# Substitutions in a minibinder against a Geminicoccus response regulator

The site on this target, a response regulator from Geminicoccus (possibly a single domain of it), posed a problem of mixed chemistry. Nonpolar helical side chains lay among acidic and basic residues, next to a strand and a loop. A 67-residue minibinder had to cover the greasy surface while accommodating the polar groups around it.

Target sequence: MTLGSAELVILLVEDDPIILLDTSMTLHRLGAGRVDAALTLAEAEAFVNRQRPTVAVMDIELRDGTSFPLADRLQREGTACVFTTGHGAELPIPPDLKDLPIIAKPYDPEQLLLVLKPYLDRKAS

Starting binder sequence: MSIFERLIEKVKKYKDITPEIKEKVIKNFQVFVNQGFFKGPLTEEELEKVLDIFAKEAVEEVRNELQ

In silico complex, binder last:
């Protein structure tokens, strides 16, 4: 069984280039589909203006703002959203976004895969 | 030096690098270039670290594929 994941469009938004690379390489190795990377919120917004990702994995805080407005937009447009966070400190997450998955950094490929797997399996069926 | 030449210089530091391994590492790297990873605002220090990590991980991955 191959996962049907090769057709997913995954947007990764992370301002640490080392974390961004590691995540991108992991998703590529796992055959997750097309992966597009953004180091800033501005780059992520530019991507979303041109194309709708299937799944977005977004750091909550980026050098140029929080990802909350982008996540709200993506949810309304039907994109699955996953937050990542670098600290255990609680951030006030808007009520509309409180149920989104949150992954603590650092995370490993197995944790990311588990969070993404429901989206991969739904597309396959 | 081009970003590909910089990557290959780092790859050469690993033991027993064959032309087949180099070709596959370059092919894998091209995927990330095509996805726009390197268009973002990377400092020289960040770029060096990214290339170091990519070389290590890609060589390991390609060796595992070939065995």
């Amino acid at each position: 069984m191959t996962l049907g994941s090769a057709e997913l469009v995954i947007l990764l938004v992370e301002d640490d280039p080392i974390i961004l690379l590691d995540t991108s390489m992991t998703l590529h190795r796992l055959g997750a589909g097309r992966v597009d990377a953004a180091l800033t919120l501005a780059e992520a917004e530019a991507f979303v203006n041109r194309q709708r990702p299937t799944v977005a994995v977004m750091d909550i805080e980026l050098r140029d703002g929080t990802s909350f407005p982008l996540a709200d937009r993506l949810q309304r447009e039907g994109t699955a959203c996953v937050f990542t966070t670098g600290h255990g400190a609680e951030l006030p997450i808007p009520p509309d976004l409180k149920d989104l998955p949150i992954i603590a950094k650092p995370y490993d490929p197995e944790q990311l895969l588990l969070v993404l797997k429901p989206y991969l399996d739904r597309k396959a069926s | 030096m081009s970003i590909f030449e910089r990557l290959i210089e780092k790859v050469k530091k690993y033991k027993d690098i064959t032309p087949e391994i180099k070709e596959k590492v370059i092919k894998n790297f091209q995927v990330f270039v095509n996805q726009g990873f390197f268009k973002g605002p990377l400092t020289e220090e960040e770029l060096e670290k990214v290339l170091d990590i990519f070389a290590k991980e890609a060589v390991e991955e390609v060796r595992n594929e070939l065995q």

All structures and binding effects were model predictions, and experiments might show otherwise. Each trial was made on, and compared with, the best design so far, called the working design. Substitutions always refer to the binder.

## 1. V31T

Val31, in the binder's second helix, rested against target His28. With V31T, the binder was predicted to bind less strongly, and no reliable pose emerged. Threonine resembles valine in shape but trades a methyl for a hydroxyl, so this contact may have favored a nonpolar surface.

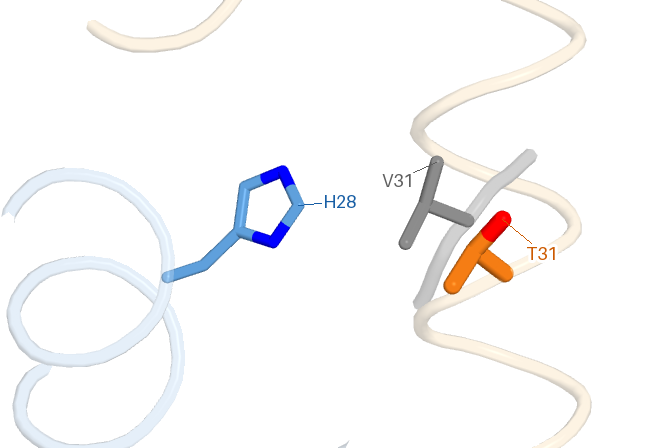
V31T beside target His28, with the old side chain in gray, the new one in orange and target residues in blue. Each close-up shows one of several predicted models, with close polar atoms joined by dashes; a bond that most other predictions lack is treated as absent in the text.

## 2. F37S

Phe37, in the loop after the binder's second helix, covered target Leu20, Leu21 and Ala37. The F37S binder was a weaker predicted hit than the working design and could not be placed with confidence. A small, polar serine probably left this hydrophobic patch uncovered.

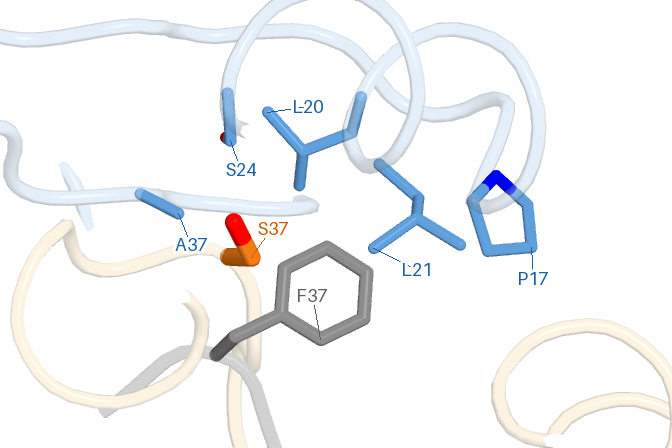
F37S overlaid on the earlier pose, with target Pro17, Leu20, Leu21, Ser24 and Ala37.

## 3. F37A

F37A removed the same ring from target Leu20, Leu21 and Ala37, this time leaving a methyl group. On this prediction, binding weakened, and the pose was uncertain. Serine's polarity was therefore unlikely to be the whole explanation, and the patch seemed to need a longer side chain.

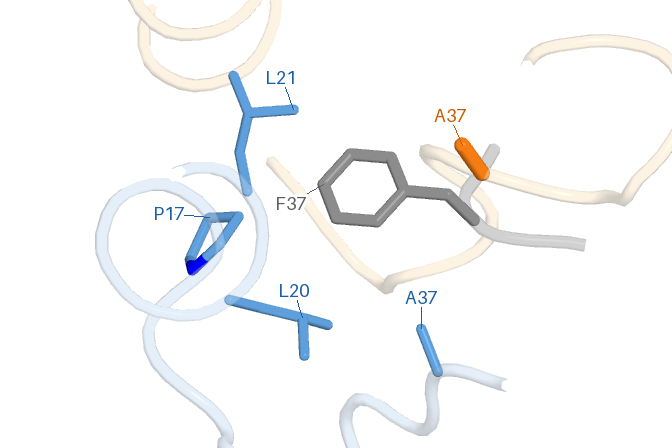
F37A overlaid on the earlier pose, with target Pro17, Leu20, Leu21 and Ala37.

## 4. F54L/E61Y

In the binder's third helix, Phe54 lay on target Leu21 and Met25, while Glu61 only grazed target Arg29. F54L/E61Y seemed to hurt predicted binding and gave no dependable pose. Leucine offered less surface and tyrosine removed a charge complementary to arginine, so either could have been responsible.

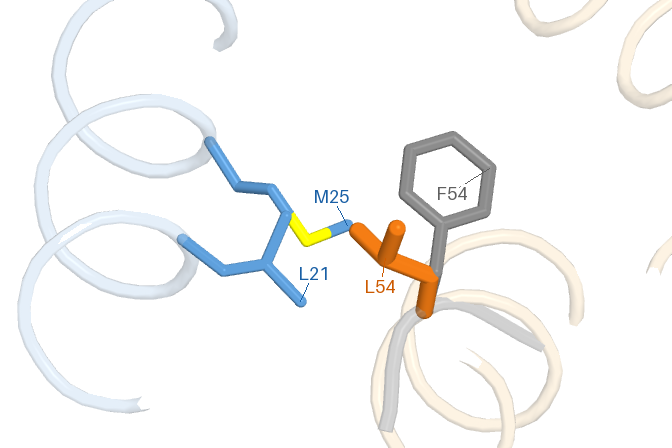
F54L overlaid on the earlier pose, with target Leu21 and Met25.

## 5. P41D

Binder Pro41, in the loop, sat against target Leu39. For the P41D variant, the interface was predicted to bind worse, and its geometry was unresolved. Aspartate probably suited the neighboring leucine poorly, and losing proline may have loosened the loop.

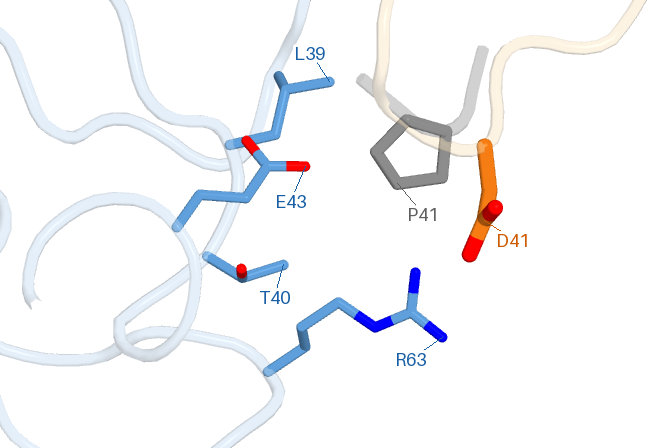
P41D with target Leu39, Thr40, Glu43 and Arg63.

## 6. N34D/E61D

Binder Asn34, in the second helix, had no consistent target contact, and binder Glu61 only brushed target Arg29. With N34D/E61D, the binder was predicted to bind more strongly, and it became the working design. Asp61 packed against target Arg29 and formed a salt bridge with it, while Asp34 still made no stable contact. The shorter acid plausibly positioned its charge better, although a contribution from N34D could not be excluded.

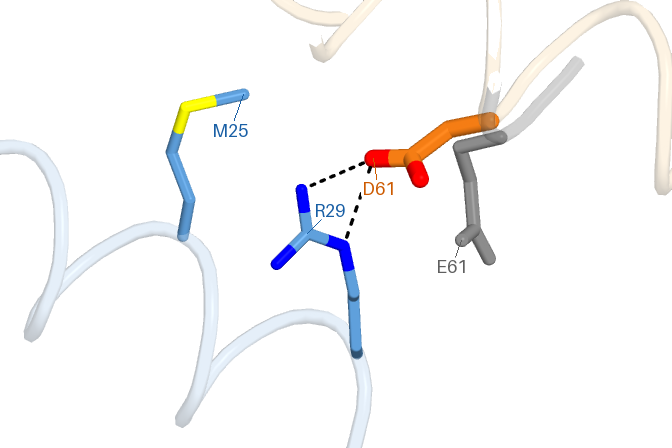
E61D with target Met25 and Arg29.

## 7. V50A/E57S

In the binder's third helix, Val50 touched target Pro17 and Leu21, and Glu57 lay on target Met25 while forming a salt bridge with Arg29. The V50A/E57S binder was a much weaker predicted hit, with no trustworthy pose. Both side chains had been shortened, presumably sacrificing hydrophobic coverage and an ion pair together.

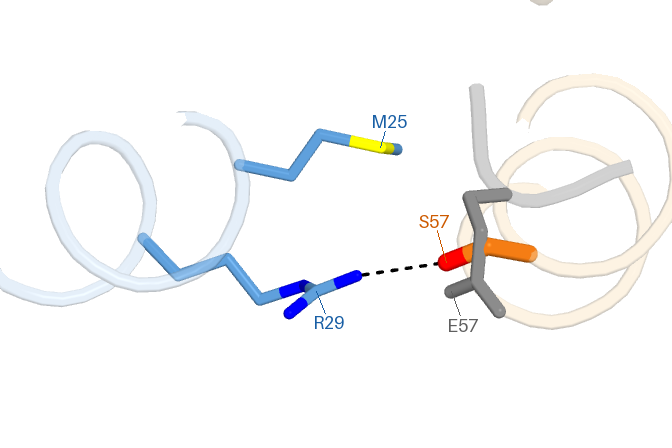
E57S with target Met25 and Arg29.

## 8. Q35N/V50M

In the working design, binder Gln35 only skimmed target Gly33 through Asp36, and binder Val50 contacted target Pro17 and Leu21. On this prediction, Q35N/V50M made binding much stronger, and both substitutions were carried forward.

Asn35 hydrogen-bonded to the backbone of target Val35, packed against target Asp36 and made a backbone-to-backbone hydrogen bond with target Ala37. Met50 kept valine's partners, and binder Phe37 gained contact with target Val35. The shorter amide may have drawn the binder closer to the strand while methionine filled its space more fully, but the two effects were not separated.

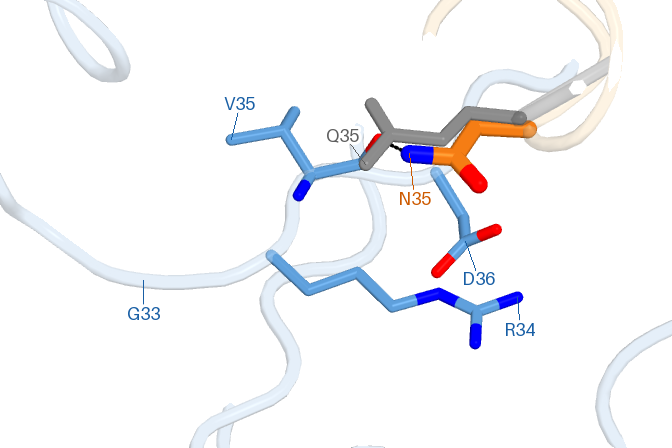
Q35N with target Gly33, Arg34, Val35 and Asp36.

## 9. M50E/F54L

Binder Met50 and Phe54 shared target Leu21 and reached target Pro17 and Met25, respectively. M50E/F54L appeared to hurt predicted binding severely, leaving no credible pose. Placing a carboxylate on nonpolar surface was probably costly, and the smaller leucine may have added to the loss.

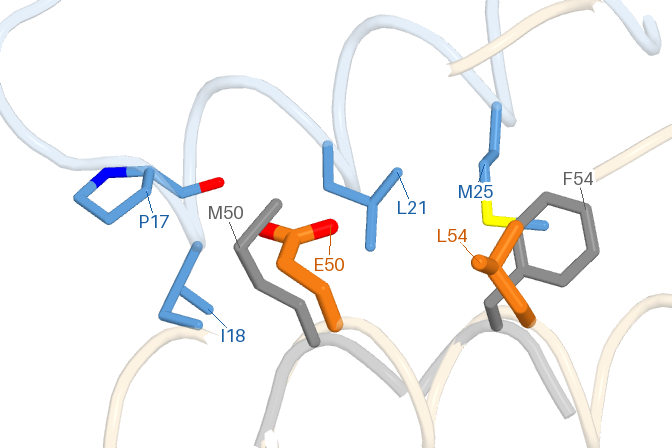
M50E/F54L overlaid on the earlier pose, with target Pro17, Ile18, Leu21 and Met25.

## 10. M50F/E57L

Binder Met50 covered target Pro17 and Leu21. Binder Glu57 touched target Met25 and paired with Arg29, but also lay near the like-charged target Asp22. For M50F/E57L, the modelled interface bound far worse, and the binder's placement was uncertain. The rigid ring may have fitted poorly, and leucine gave up the salt bridge along with any repulsion.

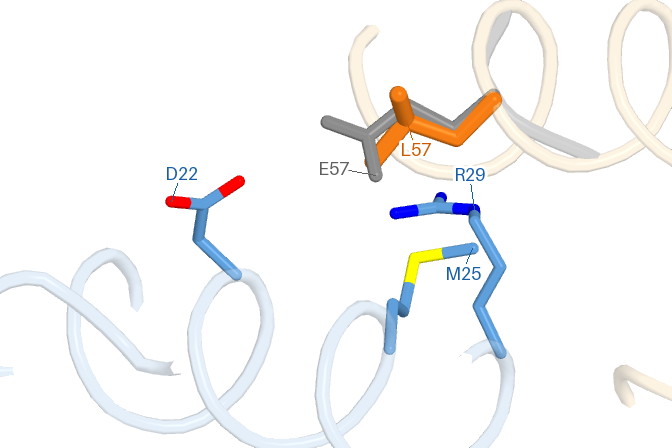
E57L overlaid on the earlier pose, with target Asp22, Met25 and Arg29.

## 11. E46M/E57D

Glu46, early in the binder's third helix, touched target Pro17, and binder Glu57 spanned target Met25 and Arg29. With E46M/E57D, the binder was expected to bind much less strongly. Met46 added contact with target Ile18. Asp57 stayed on target Met25 and near Asp22 but lost the salt bridge, suggesting that it kept the unfavorable side of the charge without the reach to exploit it.

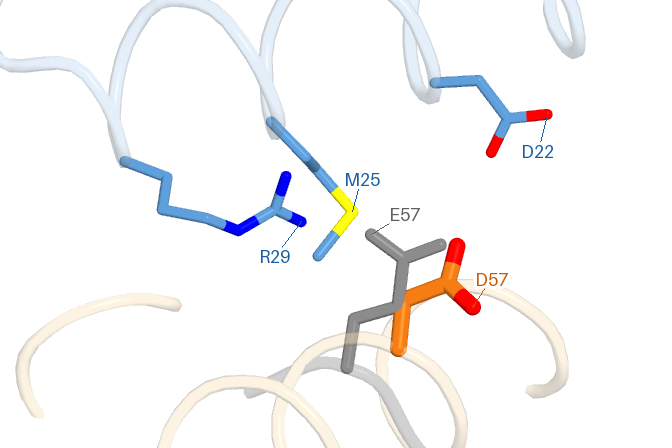
E57D with target Asp22, Met25 and Arg29.

## 12. F54M/D61E

Binder Phe54 lay across target Leu21 and Met25, and binder Asp61 paired with target Arg29. The F54M/D61E binder was a far weaker predicted hit and found no convincing pose. Methionine lacked the ring's flat surface, and glutamate had engaged the arginine poorly at this position before. Either could have mattered.

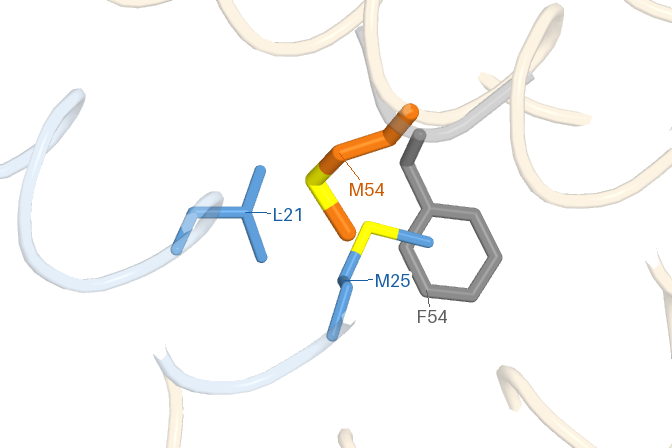
F54M overlaid on the earlier pose, with target Leu21 and Met25.

## 13. F32L/E57I

Phe32, in the binder's second helix, contacted target Leu21, Ser24, Met25 and His28, while binder Glu57 met target Met25 and Arg29. On this prediction, F32L/E57I made binding much weaker. Leu32 only grazed target Leu21, and Ile57 kept target Met25 without the salt bridge. Losing both broad packing and an ion pair likely explained the decline.

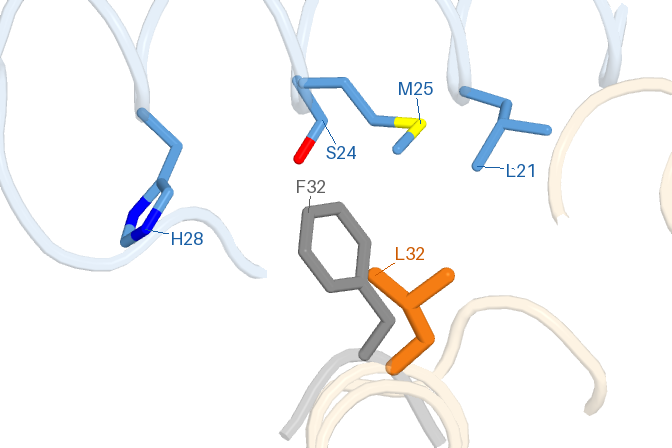
F32L with target Leu21, Ser24, Met25 and His28.

## 14. N35E/E57N

Binder Asn35 engaged the target strand from Val35 to Ala37, and binder Glu57 contacted target Met25 and Arg29. N35E/E57N seemed to hurt predicted binding. Glu35 retained the hydrogen bonds to the strand, added one to target His28, and packed on target Arg34 and Val35 instead of Asp36. Asn57 touched only target Met25, so the missing salt bridge may have outweighed the new contacts.

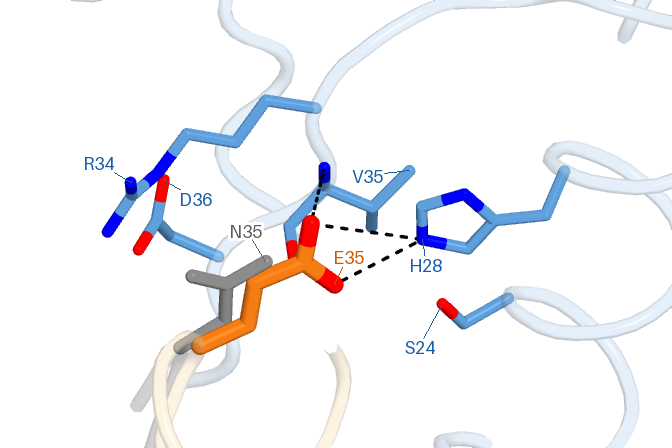
N35E with target Ser24, His28, Arg34, Val35 and Asp36.

## 15. N35K/P41S

Binder Asn35 hydrogen-bonded to the target strand, and binder Pro41 rested on target Leu39 and Thr40. The N35K/P41S interface was computed to bind worse.

Lys35 kept the bond to target Val35 and formed a salt bridge with Asp36, but approached the like-charged Arg34 and lost the backbone bond to Ala37. Ser41 scarcely reached target Leu39. Elsewhere, binder Phe38 met target Leu21, binder Lys39 paired with target Glu43, and binder Phe37 left target Val35. The new ion pairs apparently did not compensate for poorer seating on the strand and loop.

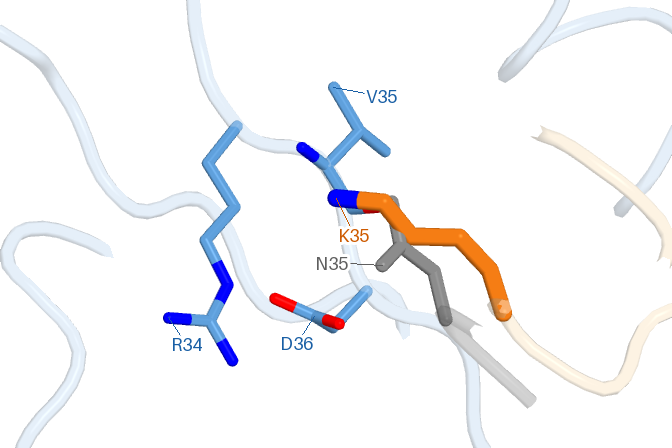
N35K with target Arg34, Val35 and Asp36.

## 16. F37E/E46Q

Binder Phe37 now contacted target Leu20, Leu21, Ser24 and Val35 through Ala37, and binder Glu46 touched target Pro17. With F37E/E46Q, the binder was predicted to bind much less strongly, and no reliable pose was found. A charge in the hydrophobic patch seemed the likelier cause, although E46Q was not tested alone.

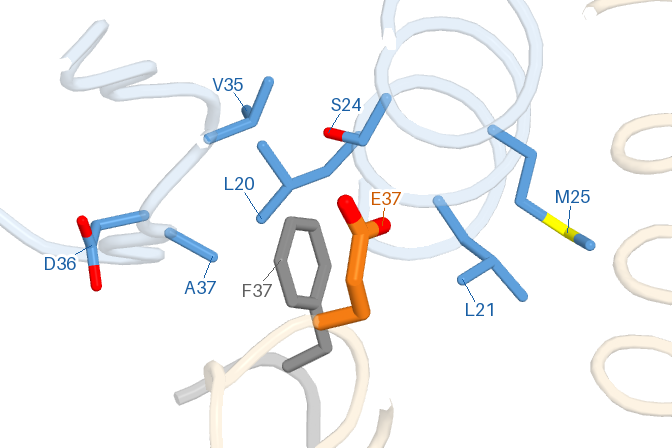
F37E overlaid on the earlier pose, with target Leu20, Leu21, Ser24, Met25, Val35, Asp36 and Ala37.

## 17. E46L/F54Y

Binder Glu46 sat against target Pro17, and binder Phe54 against target Leu21 and Met25. The E46L/F54Y binder was a much weaker predicted hit. Leu46 added target Ile18, but Tyr54 kept only target Met25, and binder Pro41 lost target Leu39. The tyrosine hydroxyl may have been hard to accommodate, though these modest contact changes did not explain so large a drop.

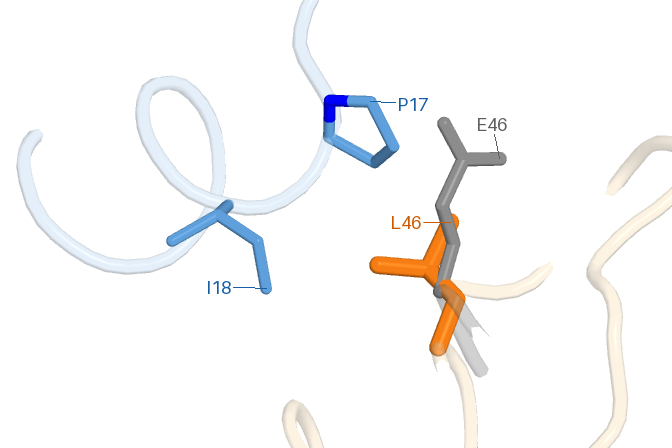
E46L with target Pro17 and Ile18.

## 18. F37M

Binder Phe37 lay between the target's helix (Leu20, Leu21, Ser24) and strand (Val35 through Ala37). On this prediction, F37M made binding much stronger, and the variant became the working design.

Met37 contacted only target Leu20, Leu21 and Ala37, and binder Phe32 and Phe54 both lost target Leu21. Binder Asn35, however, gained a hydrogen bond to target Arg34 and packing against Arg34 and Val35. A flexible nonpolar chain probably covered the patch, as serine, alanine and glutamate could not, while letting the binder settle against the strand.

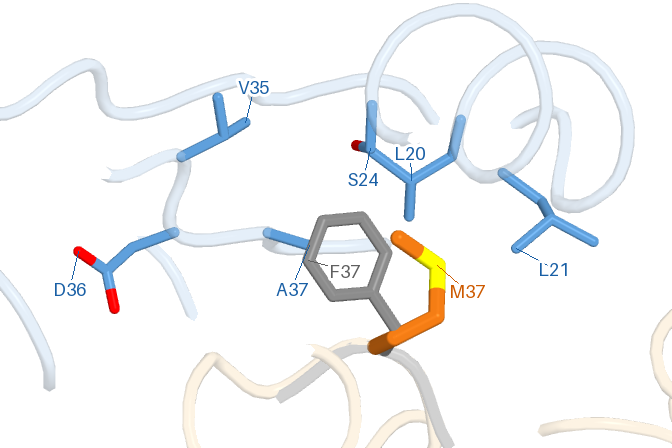
F37M with target Leu20, Leu21, Ser24, Val35, Asp36 and Ala37.

## 19. F32V/E57W

Binder Phe32 covered target Ser24, Met25 and His28, and binder Glu57 met target Met25 and Arg29. F32V/E57W appeared to hurt predicted binding severely. Val32 made no lasting contact, and Trp57 touched only target Met25. Binder Asn35 and Asp61 also lost their packing on target Arg34 and Arg29, respectively. Added bulk at position 57 apparently could not replace the lost ring and salt bridge.

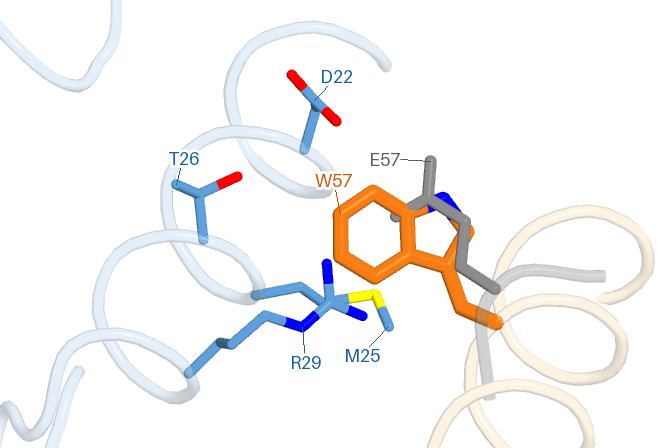
E57W with target Asp22, Met25, Thr26 and Arg29.

## What the predictions favored

The best design came from trial 18 and carried N34D/Q35N/F37M/V50M/E61D. It had a confidently modelled interface and was predicted to bind much more strongly than the starting binder.

Final binder sequence: MSIFERLIEKVKKYKDITPEIKEKVIKNFQVFVDNGMFKGPLTEEELEKMLDIFAKEAVEDVRNELQ

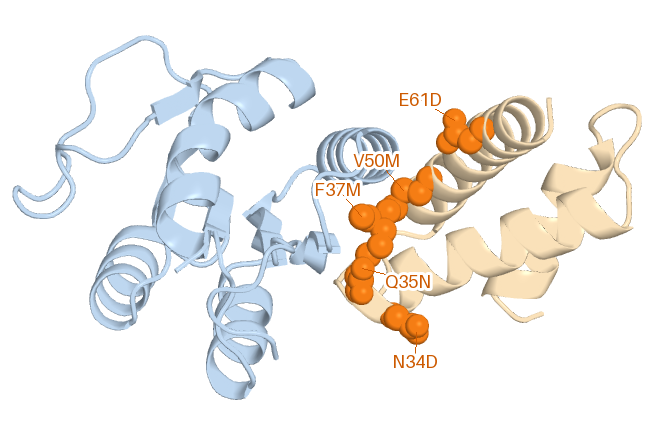
The final complex, with the target in pale blue, the binder in pale orange and side chains that differ from the start as orange spheres.

The predictions favored flexible nonpolar side chains over the target's hydrophobic patch: binder Met37 on target Leu20, Leu21 and Ala37, and binder Met50 on target Pro17 and Leu21. They also favored keeping binder Phe32 and Phe54 on target Met25, Pro41 on target Leu39, and valine at position 31. At the polar margins, they favored a short amide at binder position 35 against the target strand, and two acids facing target Arg29, the longer Glu57 and the shorter Asp61. Only positions 31, 37 and 41 were tested singly, so the other preferences were less certain.

The changes to avoid, on these predictions, were small or charged residues at binder positions 37 and 50, replacement of Phe32, Phe54 or Pro41, and loss of the salt bridges to target Arg29. Additional contacts were no guarantee of better predicted binding, and the last gain came from a side chain that touched fewer target residues than the one it replaced.